Designing a minibinder against a Clostridium DUF3783 protein

A surface that mixes exposed backbone, greasy side chains and charges poses a chemical problem: a binder must cover the nonpolar parts while replacing the hydrogen bonds that the polar parts made with water. Our target, a DUF3783 domain-containing protein from Clostridium, offers such a site, built from helices, loops and a strand. All structures and changes in binding described here are predicted, not measured.

The target sequence: MASETEKTLLIYGFNNQEEEVLKRLSDENNLPQYKVIKDDMGETTVRDILLGKAYEKKICNLPKEKVVLFNGCEDSDVMNGMKVIKDNFNEKPIFAVVTPTSIGWKFKELLEHLMQEREWYESRKKQEKR

The starting binder, 88 residues long: SSEEEAKEVLELAKKVSPEELLEIIDEVKKKGVLSEEDFQLFMPLKARLKEIGDPQEALEEFFDNVSPPQKEEMLKFFKKVIKEKLSQ

Backbone model:
Amino acid sequence: MASETEKTLLIYGFNNQEEEVLKRLSDENNLPQYKVIKDDMGETTVRDILLGKAYEKKICNLPKEKVVLFNGCEDSDVMNGMKVIKDNFNEKPIFAVVTPTSIGWKFKELLEHLMQEREWYESRKKQEKR
Amino acid sequence: SSEEEAKEVLELAKKVSPEELLEIIDEVKKKGVLSEEDFQLFMPLKARLKEIGDPQEALEEFFDNVSPPQKEEMLKFFKKVIKEKLSQ
């Protein structure tokens, strides 16, 4: 039965072949089971996605990014999952941990926040090298 | 200002034990969005705190590595959680 606290990965932006790779990695490396965030779920909260609730499909024009969200995971699960996935995909996904705060956000809003944060870190690295 | 708030948080950190700060870190991790970048900063913070046993020094090093937008948010969370701990 689905639960807000259940150890789960939420994935977005992976195609069918990449999802098959993730399924094999999960079985081989004891990663949590994953659930798929679809591109019509931008107005759906992370909580409702985790719980598998019925949602209103919407055209959201979500960014073309790969995302992996860790829910209900210990720190060691997060570190292992990030390493395993990074080692097996050329394009680095955006990773984050679901918190009591972010679980209530619409996925679109969370994705946009994470992209802004990445932009800031990449901009800072560029300044430091000059 | 974030510099003034950082000094306030570091002064508050003098009043907590390393064990209490470990608990505070776990509570702070729950307060906002926790990106990979945030997560990777908290792991060394916990390890450093265990190594040196000094909450103030460990937090000062942590705040030196946090992005400016996140630093302001993290300072507010640490301030709130430390004050709650001290009032118990």

The binder lays the loop after its second helix along the target's strand, with the backbones of binder L34 and E36 hydrogen-bonding to target V97 and F95. Its third helix meets the target helix bearing M79 and M82, and the start of its fifth rests on target W120. Each trial mutates the best design so far, and mutations are kept only when the variant ranks higher.

Trial 1 combines G32→V, E37→Q, Q40→M and A47→K, and is predicted to be beneficial. In the binder's third helix, Q40 only grazed target M82 and K86, whereas M40 packs against target M79. This pairing of flexible, nonpolar side chains is a plausible source of the gain, though no mutation is tested alone. V32 preserves the loop's backbone hydrogen bond to target T99, Q37 still lies against target Y121, and position 47 stays clear of the interface. All four are carried forward.

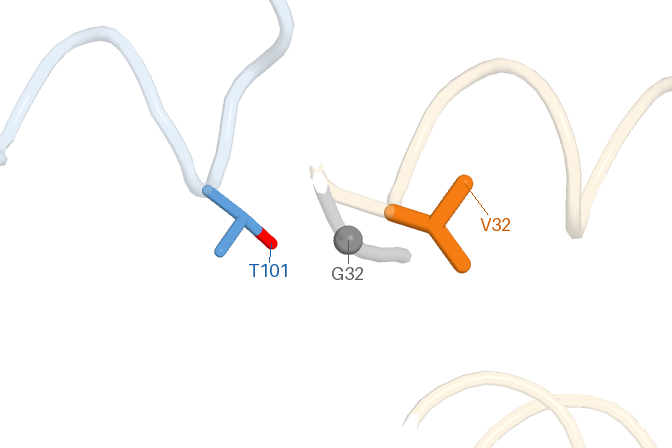
G32→V near target T101, with the old side chain in gray, the new one in orange and target residues in blue. Here and below, any dashes link polar atoms that lie close in one sampled model; the discussion ignores those that don't recur across predictions.

Trial 2, with E36→K, D38→H and E73→G, ranks lower. K36 retains the packing and backbone bond of E36, but replaces a salt bridge to target K86 with a like charge. That may outweigh the hydrogen bond H38 gains to target E117, whose negative charge previously faced D38. G73 gives up only a glancing contact with target T101.

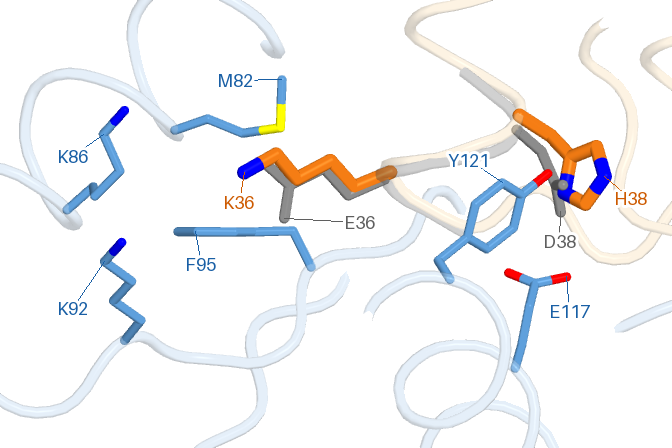
E36→K and D38→H with target M82, K86, K92, F95, E117 and Y121.

Trial 3 makes D38→A alone and is predicted to be neutral. Alanine removes the like charge beside target E117, but also a hydrogen bond to target Y121. The effects may cancel, or both may be small. D38 stays.

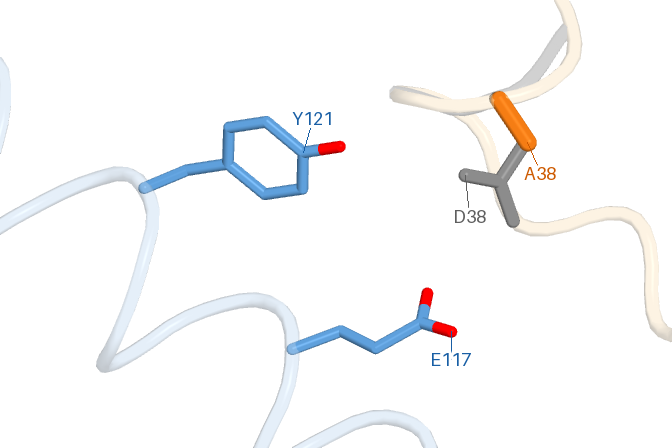
D38→A beside target E117 and Y121.

In trial 4, F39→V is predicted to be deleterious. From the third helix, the phenylalanine ring packs against target D75, V78, M79 and M82, while valine merely brushes target M79 and V97. Both side chains are hydrophobic, so the patch probably needs the ring's size and reach.

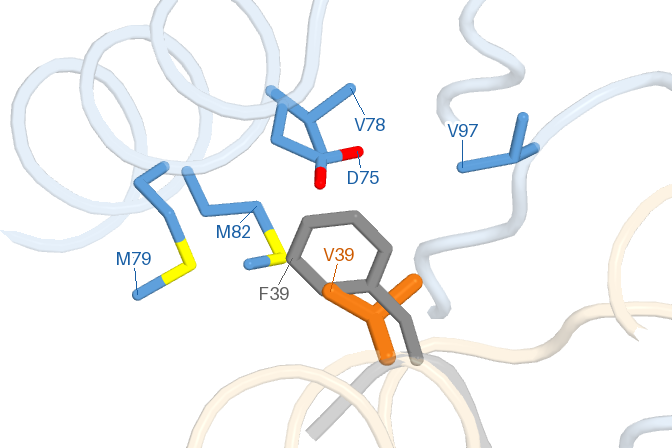
F39→V among target D75, V78, M79, M82 and V97.

Trial 5 introduces K31→G, which ranks higher. This residue ends the second helix and hydrogen-bonds to target T101 through its backbone both before and after. Its neighbor K30 gains packing on target P100 and backbone bonds to T101, while binder S35 loses its hydrogen bond to target E117. Glycine allows backbone angles that other residues resist, which may let the helix end settle against the target. G31 is kept.

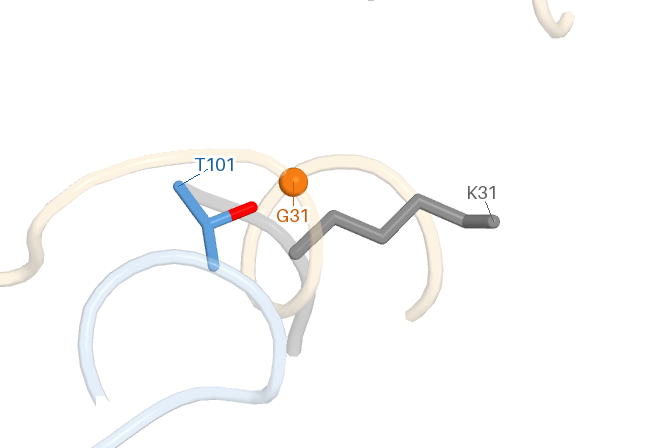
K31→G next to target T101.

With K29→A, L34→N and E36→D, trial 6 ranks far lower, and no reliable binding pose emerges. We can therefore reason only from the old contacts. Alanine cannot form K29's salt bridge to target D75, asparagine is polar where L34 packed on target V97 and T99, and aspartate has less reach than E36 toward target K86 and K92. Any of these could contribute.

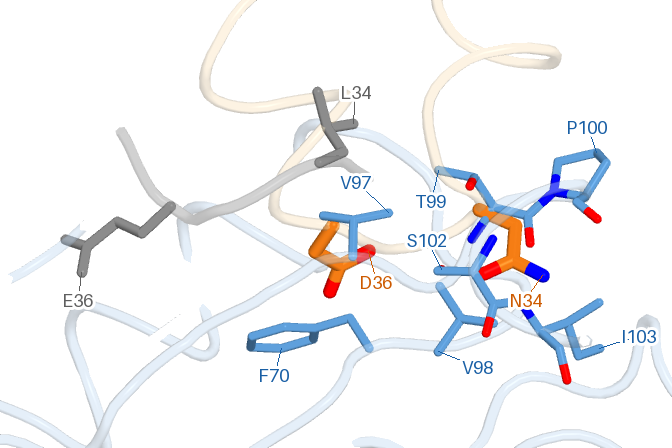
E36→D and L34→N laid onto the earlier design's pose, near target V97, V98, T99 and P100.

Trial 7 brings together A6→V, V66→L and P69→K, a set predicted to be beneficial. In the fifth helix, P69 had no lasting target contact, while K69 packs on target H113, as the long hydrocarbon stem of lysine allows. Loop residue L66 lightly touches target W120 and now R124, and binder N65 gains a backbone bond to R124. Position 6 remains away from the target. Credit cannot be divided, and all three are kept. K30's backbone bonds to target T101 disappear, so they seem dispensable.

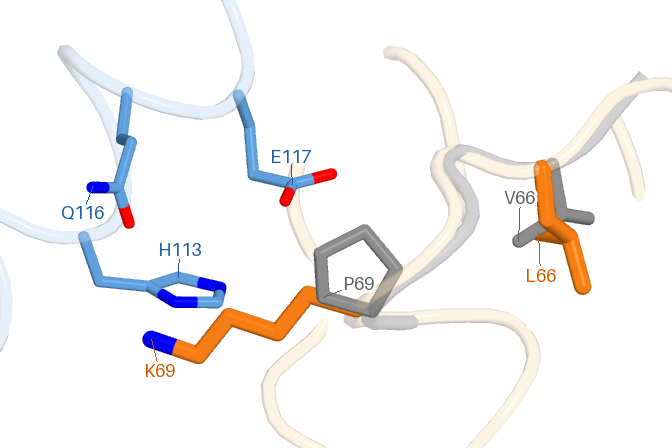
V66→L and P69→K with target H113, Q116 and E117.

Trial 8 tests L34→Y, M43→S and N65→H, and ranks much lower. Y34 keeps leucine's contacts with target V97 and T99, but S43 loses methionine's packing on target M79, and H65 holds target R124 by the backbone alone, without asparagine's side-chain bond. Binder F39 also parts from V97. Thinner nonpolar packing may be responsible, although the bulkier tyrosine cannot be excluded.

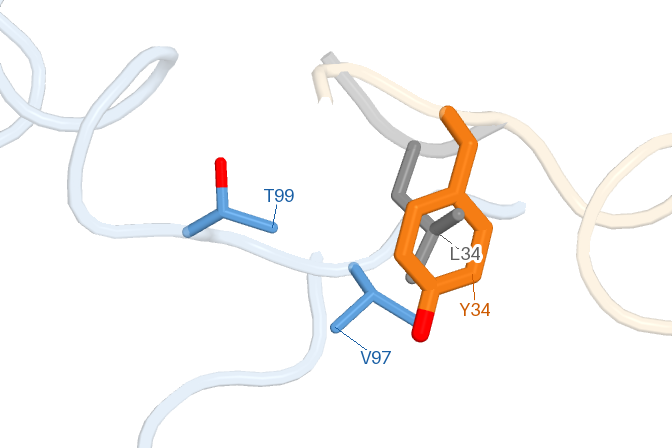
L34→Y against target V97 and T99.

Trial 9, R48→K, leaves the ranking essentially unchanged. This third-helix position has no persistent target contact with either side chain, and the positive charge is conserved. R48 stays.

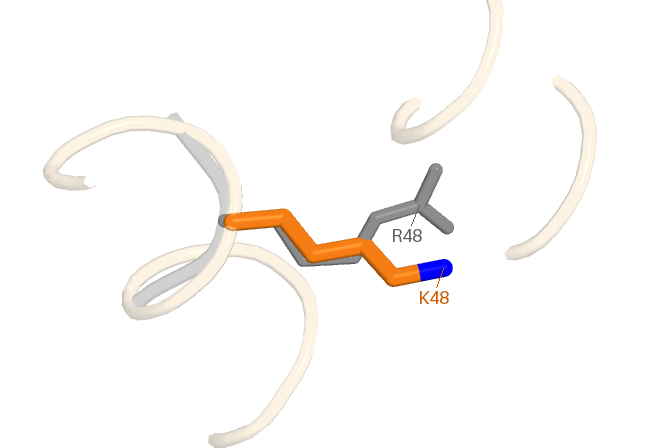
R48→K, with no target residue close enough to be drawn.

In trial 10, S35→P is predicted to be strongly deleterious, and the model cannot place the binder with confidence. Serine only skims target F95, A96 and L114, but it sits between L34 and E36, whose backbones pair with the target strand. Proline lacks an amide hydrogen and restricts backbone rotation, so it probably disrupts that pairing. A residue with little contact can still matter greatly.

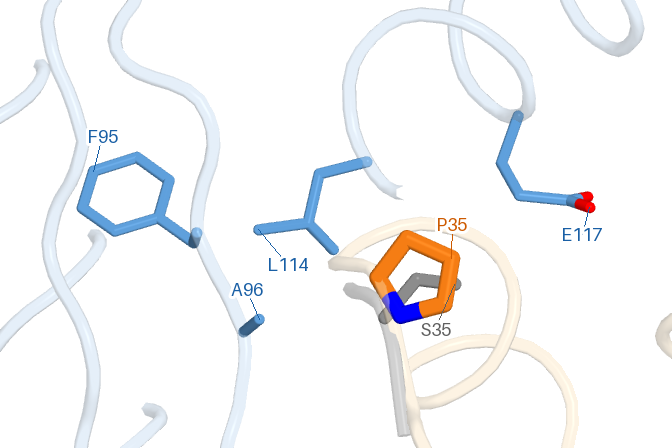
S35→P near target F95, A96, L114 and E117.

Trial 11 combines K30→T, E36→D and F39→L and ranks far lower, with no trustworthy pose. Each replacement is smaller than the original: K30 lay on target P100, E36 reached target K86 and K92, and F39 covered the patch around target M79 and M82. E36→D also appeared in trial 6, which casts suspicion on it without isolating it.

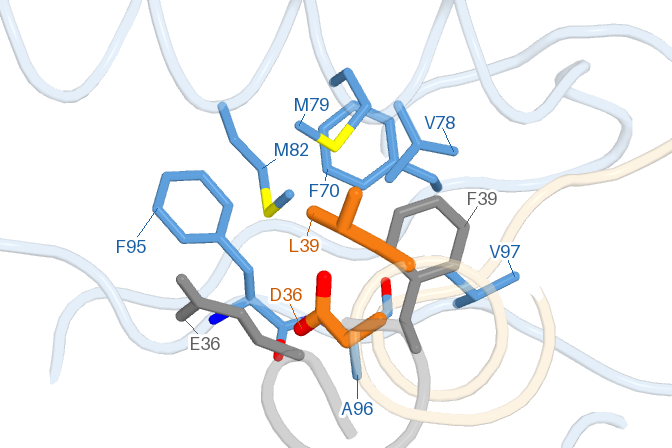
F39→L and E36→D laid onto the earlier design's pose, near target V78, M79, M82 and F95.

For trial 12, the mutations are K30→Y, S35→V, Q37→Y and L66→I, together predicted to be highly deleterious. The pose is uncertain. Aromatic rings replace flexible side chains that lay on target P100 and Y121, and branching next to the backbone enters two loop positions that touched the target only lightly. Crowding is conceivable, but the contacts do not identify a cause.

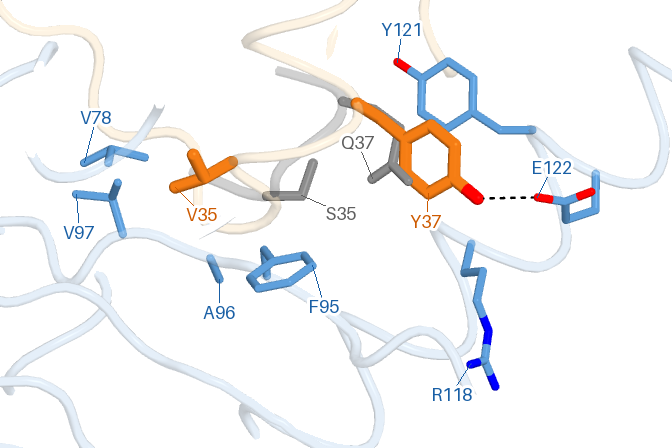
S35→V and Q37→Y with target F95, A96, V97, R118 and Y121.

Trial 13 makes G31→P, which ranks much lower. The pose shifts, and position 31 trades its backbone bond to target T101 for faint contact with target L110, H113 and E117. Binder L34 leaves target T99, and binder D64 and N65 lose their backbone bonds to target R124. With glycine ranking above lysine and proline far below glycine, this helix end appears to need backbone freedom.

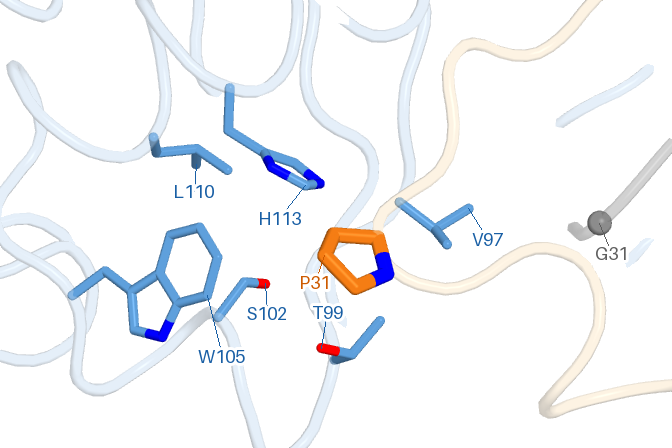
G31→P, with the old binder laid onto the new pose, near target T99, S102, W105, L110 and H113.

Q37→I, F39→H and K69→T make up trial 14, which is predicted to be strongly deleterious and yields no credible pose. Histidine keeps a ring at position 39 but brings polar nitrogens to a largely greasy patch, a likely penalty. The other mutations put shorter, branched side chains where Q37 met target Y121 and K69 met target H113, and may share the blame.

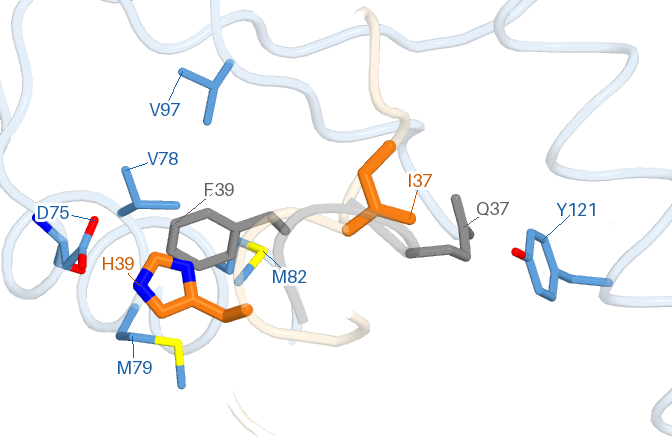
F39→H and Q37→I with target V78, M79, M82, V97 and Y121.

Trial 15 carries K29→H, L34→H, E36→Y and M40→R. It ranks far lower, and its placement on the target is unresolved. The mutations remove the charges that paired with target D75, K86 and K92, and put polar groups where L34 packed on target V97 and M40 on target M79. Electrostatics and packing may both suffer.

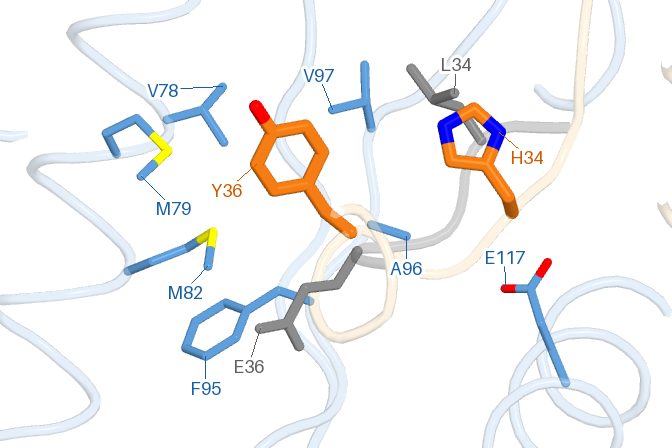
E36→Y and L34→H near target M82, F95, A96 and V97.

In trial 16, K29→Y, E36→R and Q37→F are predicted to be very deleterious, leaving no dependable pose. Tyrosine cannot replace K29's salt bridge to target D75, and phenylalanine adds bulk where Q37 met target Y121. Arginine reverses the charge that faced target K86 and K92, so repulsion is a reasonable suspect, as with lysine in trial 2.

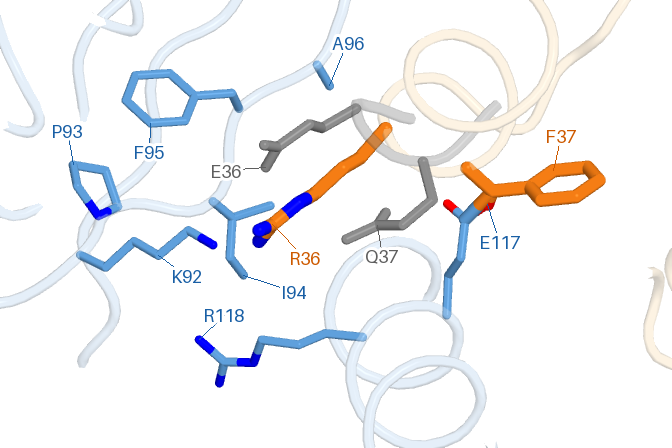
E36→R and Q37→F with target K92, F95, E117 and R118.

Trial 17 applies V33→Y, Q37→L, D64→E and L66→V, and ranks much lower, without a well-defined pose. Loop residue V33 nestled against target S102, W105 and H113, where tyrosine may not fit. The other positions lay by target Y121, R124 and W120, and their separate effects are unknown.

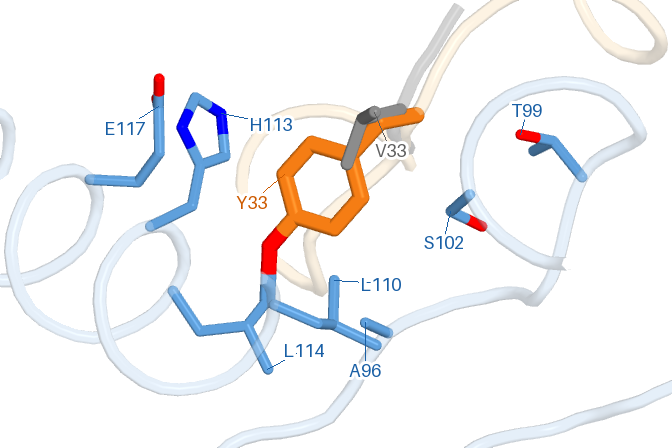
V33→Y among target T99, S102, L110, H113 and L114.

Trial 18 joins L34→V, S35→E, E36→L and F39→Y, and the predicted effect is strongly deleterious. V34 loses leucine's backbone bond and packing with target V97. L36 still pairs with target F95 but cannot form salt bridges. Y39 retains only V97 among phenylalanine's partners, and binder M43 leaves target M79. E35 gains a salt bridge to target R118, which apparently cannot offset these losses.

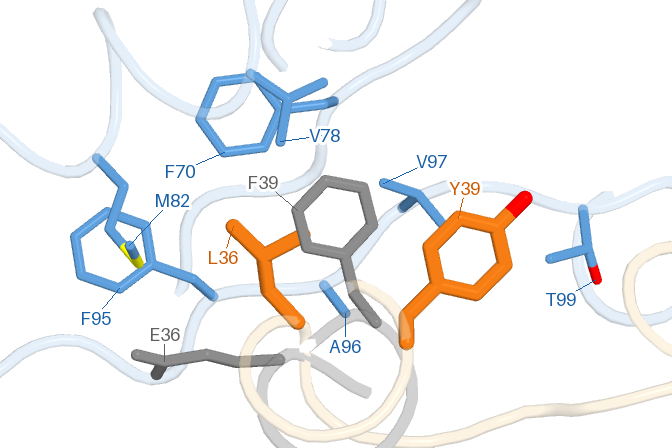
E36→L and F39→Y with target V78, M82, F95 and V97.

The best design overall comes from trial 7 and carries A6→V, K31→G, G32→V, E37→Q, Q40→M, A47→K, V66→L and P69→K. It ranks far higher than the start, with a confidently predicted interface.

Its sequence: SSEEEVKEVLELAKKVSPEELLEIIDEVKKGVVLSEQDFMLFMPLKKRLKEIGDPQEALEEFFDNLSPKQKEEMLKFFKKVIKEKLSQ

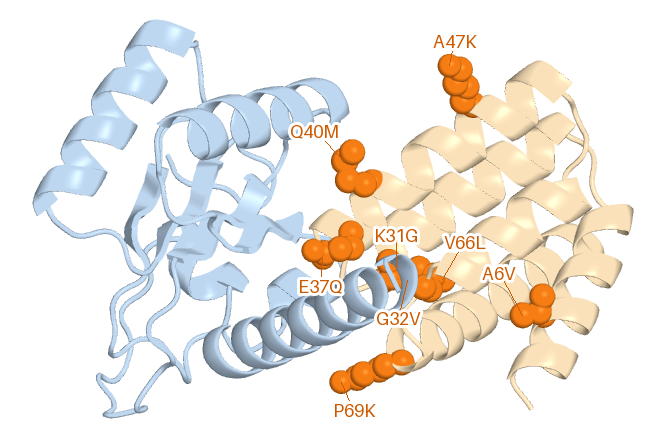
The final complex, with the target pale blue, the binder pale orange and side chains that differ from the start as orange spheres.

For this target, the predictions favor a binder whose backbone pairs with target F95 and V97 through positions 34 and 36, approached through a flexible glycine at 31. They favor a large nonpolar ring at 39, flanked by methionines at 40 and 43, over the patch around target M79. Glutamate at 36 suits target K86 and K92, lysine at 29 suits target D75, and valine at 33 and leucine at 34 provide compact packing. At the other edge, binder N65, P68 and K69 meet target R124, W120 and H113.

The clearest things to avoid, each tested alone, are proline at 31 or 35 and a small side chain such as valine at 39. Combined mutations also argue, less directly, against shortening, removing or reversing the acidic group at 36, and against polar residues on the methionine patch. The conservative swap at 48 and removal of the charge at 38 make little predicted difference.